Student: The site I am looking at has a phenylalanine on a loop, offering its aromatic ring to a small helical binder. The target is a surface-adhesin protein E-like domain-containing protein from Gemmatimonadota.

Target sequence: MKASMLVVIGSVLLASPAAAQKLVEIGKTSVGTPVFLEANSVRRANGITTATVRVRLQPPLKHALGDLRSSRTIAMVDCAKQTVATKESWYYLDDAGKKVGMHKEVKIPGFGPSFKGSLADVAMRHLCATPQPR

Starting binder: SEEEEEKIEKIASKKFKKALKLYGKDPEKVVKILKKLLSFLKKKLSPEKFEKYKNQLFGEFPPYEDYIEDEFED

Backbone model:
Amino acid sequence: MKASMLVVIGSVLLASPAAAQKLVEIGKTSVGTPVFLEANSVRRANGITTATVRVRLQPPLKHALGDLRSSRTIAMVDCAKQTVATKESWYYLDDAGKKVGMHKEVKIPGFGPSFKGSLADVAMRHLCATPQPR
Amino acid sequence: SEEEEEKIEKIASKKFKKALKLYGKDPEKVVKILKKLLSFLKKKLSPEKFEKYKNQLFGEFPPYEDYIEDEFED
Repeated sequence: MKASMLVVIGSVLLASPAAAQKLVEIGKTSVGTPVFLEANSVRRANGITTATVRVRLQPPLKHALGDLRSSRTIAMVDCAKQTVATKESWYYLDDAGKKVGMHKEVKIPGFGPSFKGSLADVAMRHLCATPQPR
Repeated sequence: SEEEEEKIEKIASKKFKKALKLYGKDPEKVVKILKKLLSFLKKKLSPEKFEKYKNQLFGEFPPYEDYIEDEFED
């Protein structure tokens, strides 16, 4: 009577989907390029605010592995001193950020002044203008 | 001086904007503008401040760093 049924016990994975992080436009560079914040990337510790920002490269930048179409940058901001550091950057072969064409880590990530209208400047102005709970 | 530094920042930001406008369009011109910007900053700033601006510039133009770095190595 009773065949052994192969019971597939579904794994209950409550992890969020690996969908792209929600992107929020936080400003434009001096040449009108929209800058997007990954909404859940903001961390504040020891007087430093860290966040990840995305930019679409239009036109794409020619590169050895193909055309770079988007970027993702980890920025660090000291709001008290009004200084920034770029910790890490990825340049992708696609708009969604699935294929890395170039990865760059800044050798000596020192905090310094930003160029007005740069990616780091847009990030700093947004992150420092938004009060945070303790 | 803070007033002198403000003038340097304004000039540098204008050159930066020129490079940014050409970012994906004219790589040789971007490299040329970035070299001129770094030469200007090296002339006007202390070595310590120049290094900070150089690192900021390379953080804004990572694909171009290897084409310029050797000329401004200390």

Tutor: That is the target's Phe115. All the structures and binding outcomes we discuss come from computation, not measurement. Mutations are always in the binder, and each step is compared with the working design, the best so far.

Student: What does Y53T do? Binder Tyr53, in helix 3, lies against target Pro113 and Phe115.

Tutor: It is predicted to weaken binding. Threonine keeps Phe115 but loses Pro113, probably being too short to span both. We keep the starting design.

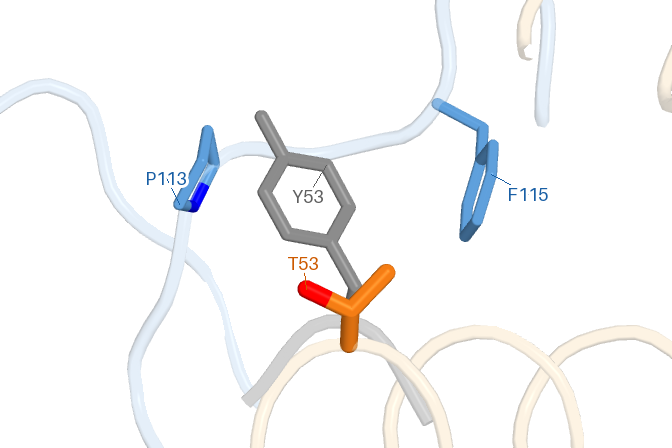
Y53T beside Pro113 and Phe115, with the old side chain gray, the new one orange and target residues blue. Each close-up shows one of several predicted models, with close polar atoms joined by dashes; the text counts only contacts that most of the models share.

Student: And F16L/Q56W/P62V/E65Y? On the target, Phe16 touches Phe115 and Ser118, Gln56 hydrogen-bonds to the Val84 and Gly110 backbones, Pro62 meets Tyr91 and Lys104, and Glu65 forms a salt bridge with Lys104.

Tutor: A large predicted loss. The pose shifts, Leu16 misses Ser118, and Trp56 makes neither backbone bond. Any of these might contribute, and the set is dropped.

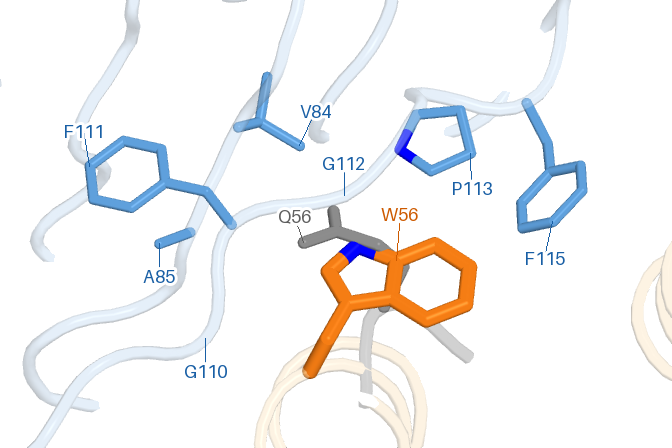
Q56W with target Val84, Ala85 and the loop from Gly110 to Phe115.

Student: What about F16M alone, replacing the helix 1 ring that touches target Phe115 and Ser118?

Tutor: It is predicted to be strongly deleterious. Methionine misses Ser118, and binder Leu37 loses Phe115. A flexible chain probably supports this cluster less well than a flat ring.

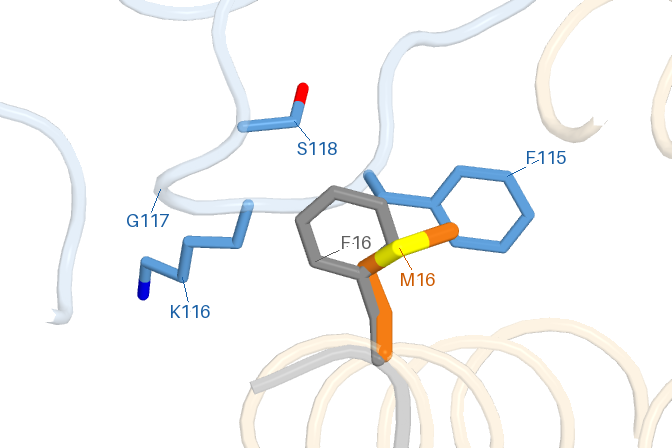
F16M near target Phe115 and Ser118.

Student: Next is K52Q. Binder Lys52, in helix 3, only grazes target Phe111.

Tutor: This is predicted to strengthen binding, and it joins the working design. Glutamine brushes Phe111, Gly112 and Pro113, while binder Pro27 gains target Leu61. Removing a positive charge may help, though such light contacts explain little.

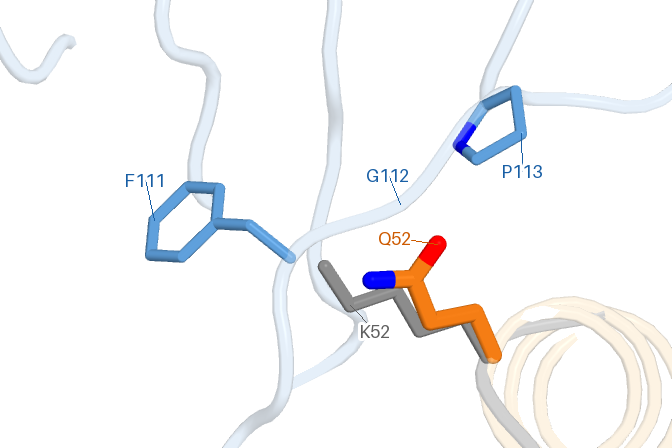
K52Q beside target Phe111, Gly112 and Pro113.

Student: How does L41V/L57M/E60D/Y64N fare? Binder Leu41 grazes Phe115, Leu57 rests on it, and Tyr64 meets target Leu61. Glu60 hydrogen-bonds to target Ser118 and the Leu119 and Ala120 backbones.

Tutor: It is predicted to bind far worse, with no reliable placement on the target. Aspartate may be too short for Glu60's bonds, but four mutations share the blame.

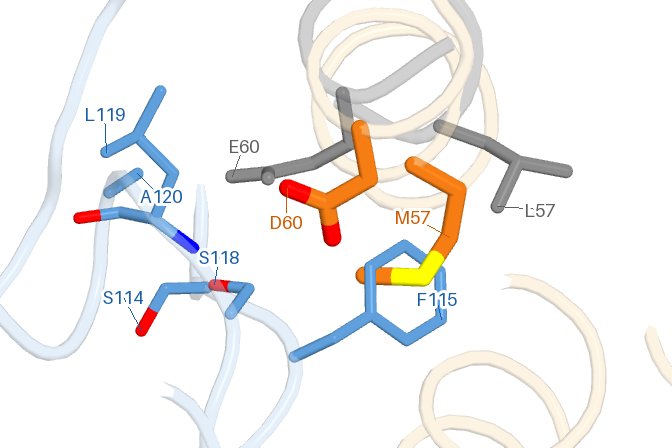
E60D and L57M, overlaid on the earlier pose, near target Phe115 and Ser118 to Ala120.

Student: Consider L20F/Y23F/L57Y/E65L. Leu20 touches target Thr29 and Val31, Tyr23 touches target Leu57, the binder's own Leu57 meets Phe115, and Glu65 grazes target Lys104.

Tutor: The set is computed to be highly unfavorable, and the pose becomes uncertain. Rings replacing two leucines could crowd the interface, but that is a guess.

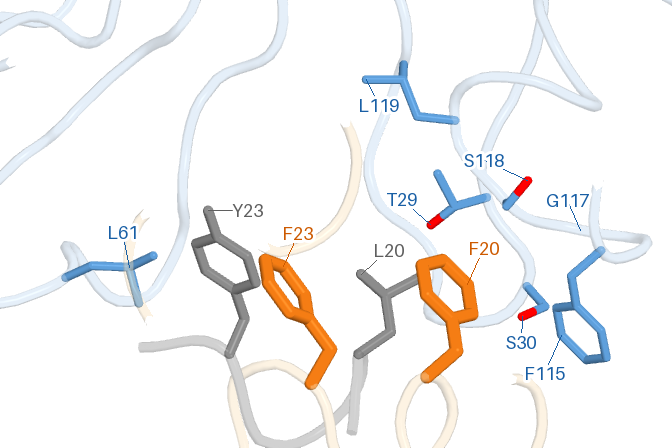
L20F and Y23F among target Thr29, Ser30, Leu61 and Phe115.

Student: And S13N? Binder Ser13, in helix 1, hydrogen-bonds to the backbone of target Lys116.

Tutor: It is predicted to be neutral, so serine stays. Asparagine keeps the bond and adds packing against Lys116, while binder Pro27 and Tyr64 leave target Leu61. Either small polar residue seems to serve.

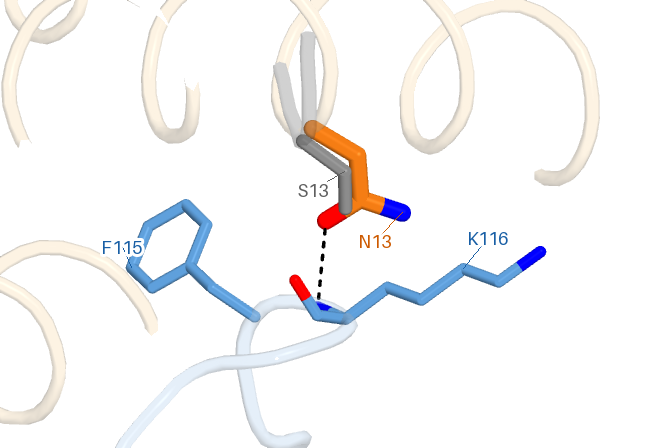
S13N near target Phe115 and Lys116.

Student: What of P27N? Binder Pro27, in helix 2, sits against target Leu61.

Tutor: The predicted loss is large. Asparagine only skims target Pro59 and Leu61, and binder Gln56 loses its bond to Gly110. Since Pro27 left Leu61 harmlessly with S13N, the wider disturbance may matter more than that one contact.

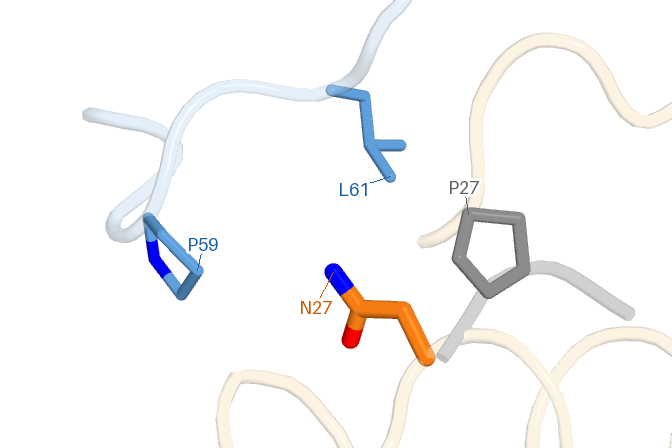
P27N beside target Pro59 and Leu61.

Student: F16H puts a different ring where Phe16 meets target Phe115 and Ser118. What happens?

Tutor: It is predicted to weaken binding greatly. Histidine touches both partners, yet binder Glu60 loses its bond to Ser118, and Gln56 its bond to Gly110. Taken with methionine, this suggests the position needs a ring that is also large and nonpolar.

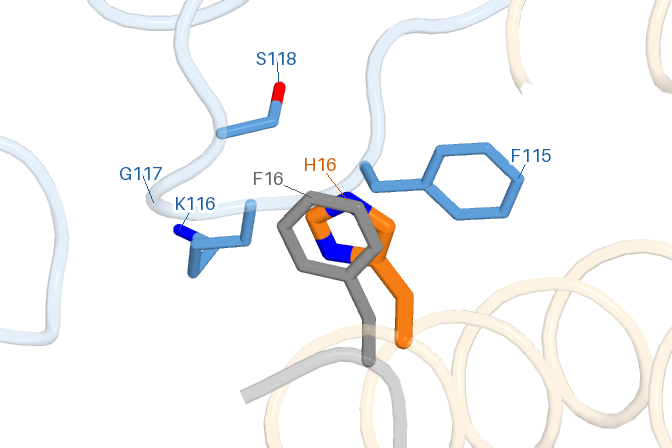
F16H near target Phe115 and Ser118.

Student: And L20E, where the helix 1 leucine covers target Thr29 and Val31?

Tutor: That is computed to be very unfavorable. Glutamate keeps Val31 and hydrogen-bonds to target Ser30, but loses Thr29. One new bond probably cannot repay the cost of pulling a charge away from water.

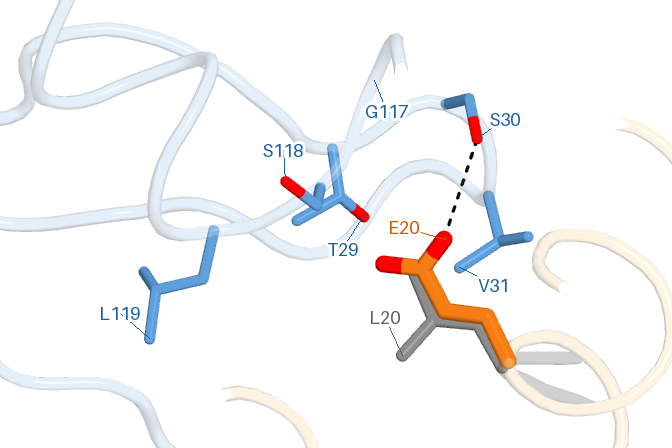
L20E beside target Thr29, Ser30 and Val31.

Student: Then E9M/L20I/E60K/D66G? On the target, Glu9 grazes Pro113, Leu20 covers Thr29 and Val31, Glu60 holds Ser118 to Ala120, and Asp66 pairs with Lys104.

Tutor: It is predicted to bind much worse, in a different pose. Lys60 now lies by Gly112, Pro113 and Phe115, and Ile20 moves to Phe115. Lysine cannot accept hydrogen bonds as glutamate does, a plausible but unisolated cause.

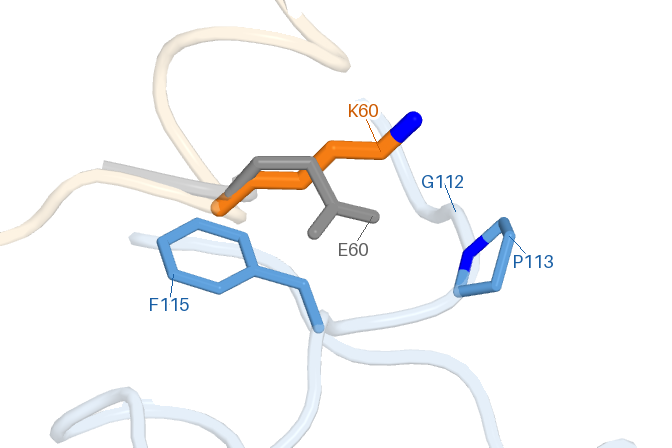
E60K near target Gly112, Pro113 and Phe115, with the old binder overlaid on the new pose.

Student: What about Q52M/Q56L/E60D/P63V? Gln52 brushes the target's Phe111 loop, Gln56 and Glu60 make their backbone bonds, and Pro63 nestles among target Leu61, Leu68, Tyr91 and Met102.

Tutor: A large predicted loss follows. Leu56 has no polar group to bond with, Asp60 keeps only the bond to Leu119, and Val63 touches only Leu61. Several anchors thin out together, which probably outweighs Met52's extra packing.

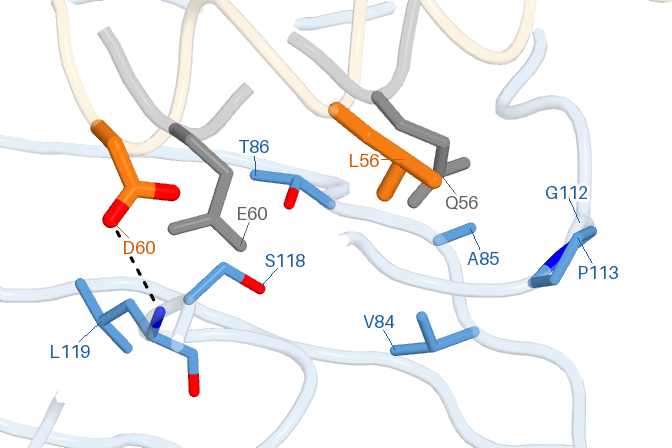
Q56L and E60D near target Val84, Ala85, Ser118 and Leu119.

Student: E65K reverses a charge in helix 4, where Glu65 grazes target Lys104. Does it matter?

Tutor: It is predicted to be neutral, and is not kept. The new lysine has no lasting target contact, so it can probably turn toward water and avoid repulsion.

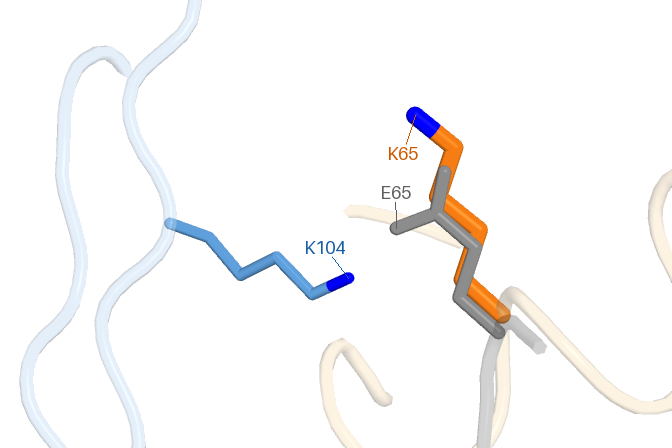
E65K near target Lys104.

Student: Now S13N/Y23L/L37I/E69A. Ser13 bonds to target Lys116, Tyr23 in the binder's loop touches target Leu57, Leu37 meets Phe115, and Glu69 has no regular partner.

Tutor: The set is predicted to be beneficial, and all four enter the working design. Leu23 settles on target Leu61, which binder Pro27, Pro63 and Tyr64 leave. Ile37 keeps Phe115, and Asn13 adds packing on Lys116. S13N alone made no predicted difference, so the others probably contribute, but none can be singled out.

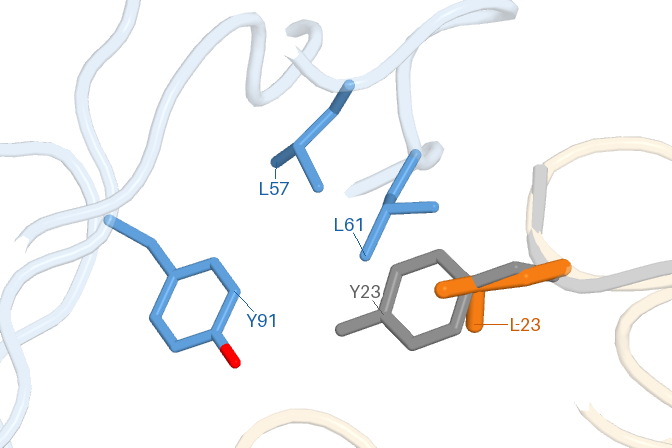
Y23L among target Leu57, Leu61 and Tyr91.

Student: From there, Q52F/N55T/L57D/E65A? On the target, Gln52 touches Gly112, Asn55 grazes Gly110, binder Leu57 meets Phe115, and Glu65 now forms a salt bridge with Lys104.

Tutor: It is predicted to be severely deleterious, leaving no trustworthy pose. A charged aspartate against Phe115 is a natural suspect, though it never appears alone.

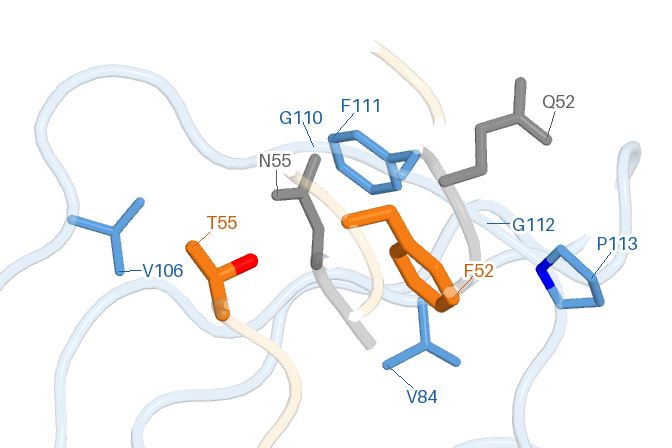
Q52F and N55T near target Val84 and Gly110 to Pro113.

Student: And N13L/Y53H/E60M/P63R? Their target partners are Lys116 for Asn13, Pro113 and Phe115 for Tyr53, Ser118 to Ala120 for Glu60, and Leu68, Tyr91 and Met102 for Pro63.

Tutor: The variant is predicted to bind far worse and cannot be placed with confidence. Losing two hydrogen-bonding side chains while bringing arginine to a hydrophobic patch could explain it.

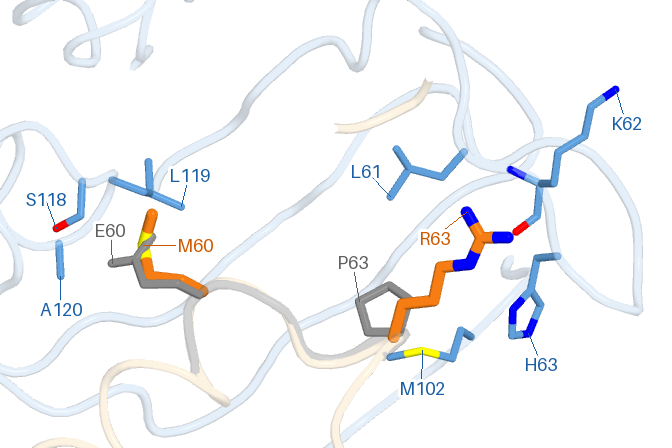
E60M and P63R, overlaid on the earlier pose, near target Leu61, Met102 and Ser118 to Ala120.

Student: What does L41F/Q56E/E60D/E65Y do? Leu41 grazes Phe115, Gln56 bonds to target Val84 and Gly110, Glu60 to Ser118 through Ala120, and Glu65 pairs with Lys104.

Tutor: It brings a heavy predicted loss, and no binding mode is convincing. Glutamate cannot donate hydrogen bonds as Gln56 can, and position 60 is shortened, though neither effect is isolated.

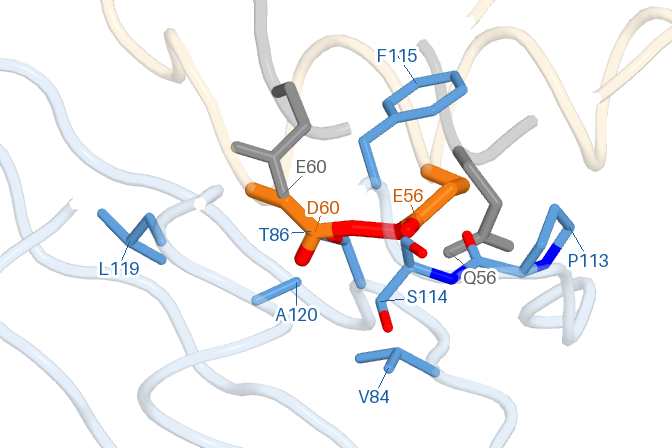
Q56E and E60D near target Val84, Phe115, Leu119 and Ala120.

Student: What about P27N in this working design, where binder Pro27 has no steady partner?

Tutor: Here it is predicted to be neutral, and proline stays. Asparagine hydrogen-bonds to the backbone of target Lys62. With binder Leu23 now covering Leu61, this edge may depend less on proline, so a mutation's effect can change with its surroundings.

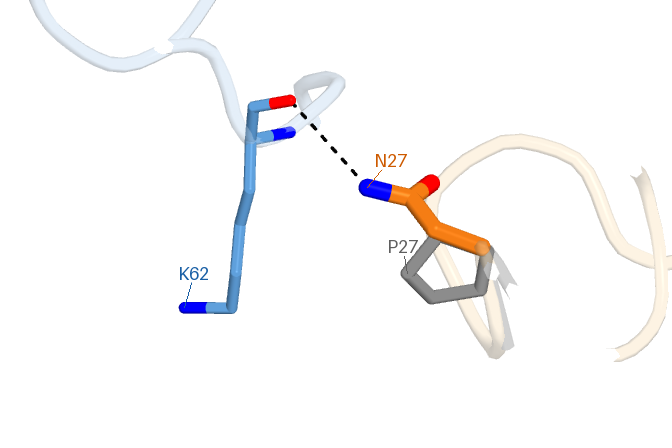
P27N beside target Lys62.

Student: And Y67S? Binder Tyr67, in helix 4, makes no consistent target contact.

Tutor: Predicted binding is about unchanged, and it is not adopted. Serine makes no steady contact either, so the position probably contributes little to the interface.

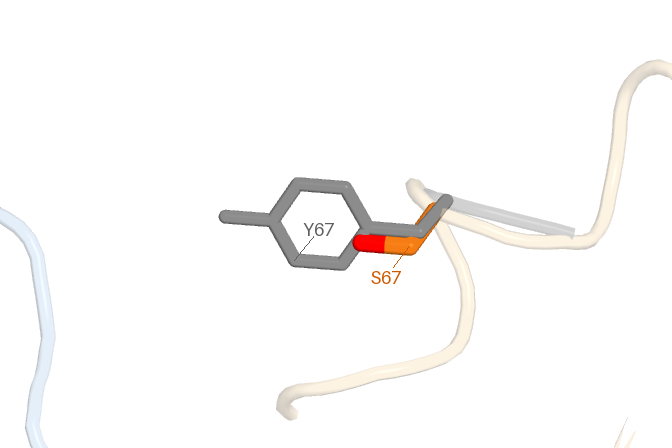
Y67S, with no target residue close enough to draw.

Student: Which design comes out best?

Tutor: The one carrying S13N/Y23L/L37I/K52Q/E69A. It is predicted to bind better than the start, with a confidently modelled interface.

Final binder: SEEEEEKIEKIANKKFKKALKLLGKDPEKVVKILKKILSFLKKKLSPEKFEQYKNQLFGEFPPYEDYIADEFED

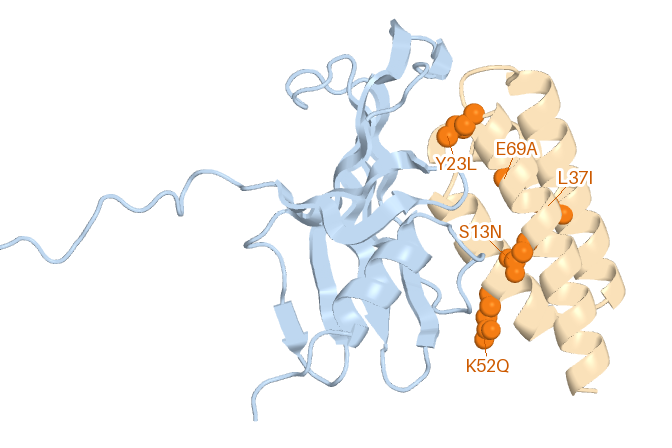
The final complex, with the target pale blue, the binder pale orange and side chains that differ from the start as orange spheres.

Student: So what does this target want from a binder?

Tutor: The predictions favor a hydrophobic cradle for target Phe115, built from binder Phe16, Ile37, Tyr53 and Leu57, with large rings at 16 and 53. They also favor a nonpolar Leu20 against target Val31, and neutral glutamine over lysine at 52.

Around that core, the favored design has Gln56 bonding to the target's Val84 and Gly110 backbones, Glu60 reaching Ser118 through Ala120, and a small polar residue at 13 for Lys116. Leu23 covers target Leu61, and Pro63 fits against Leu68, Tyr91 and Met102. The evidence for 23, 37, 56, 57, 60 and 63 comes only from combined mutations, while 65 and 67 appear tolerant.

The predictions argue against shrinking Tyr53, making position 16 flexible or polar, and putting a negative charge at 20. Less directly, they warn against disturbing Gln56 and Glu60.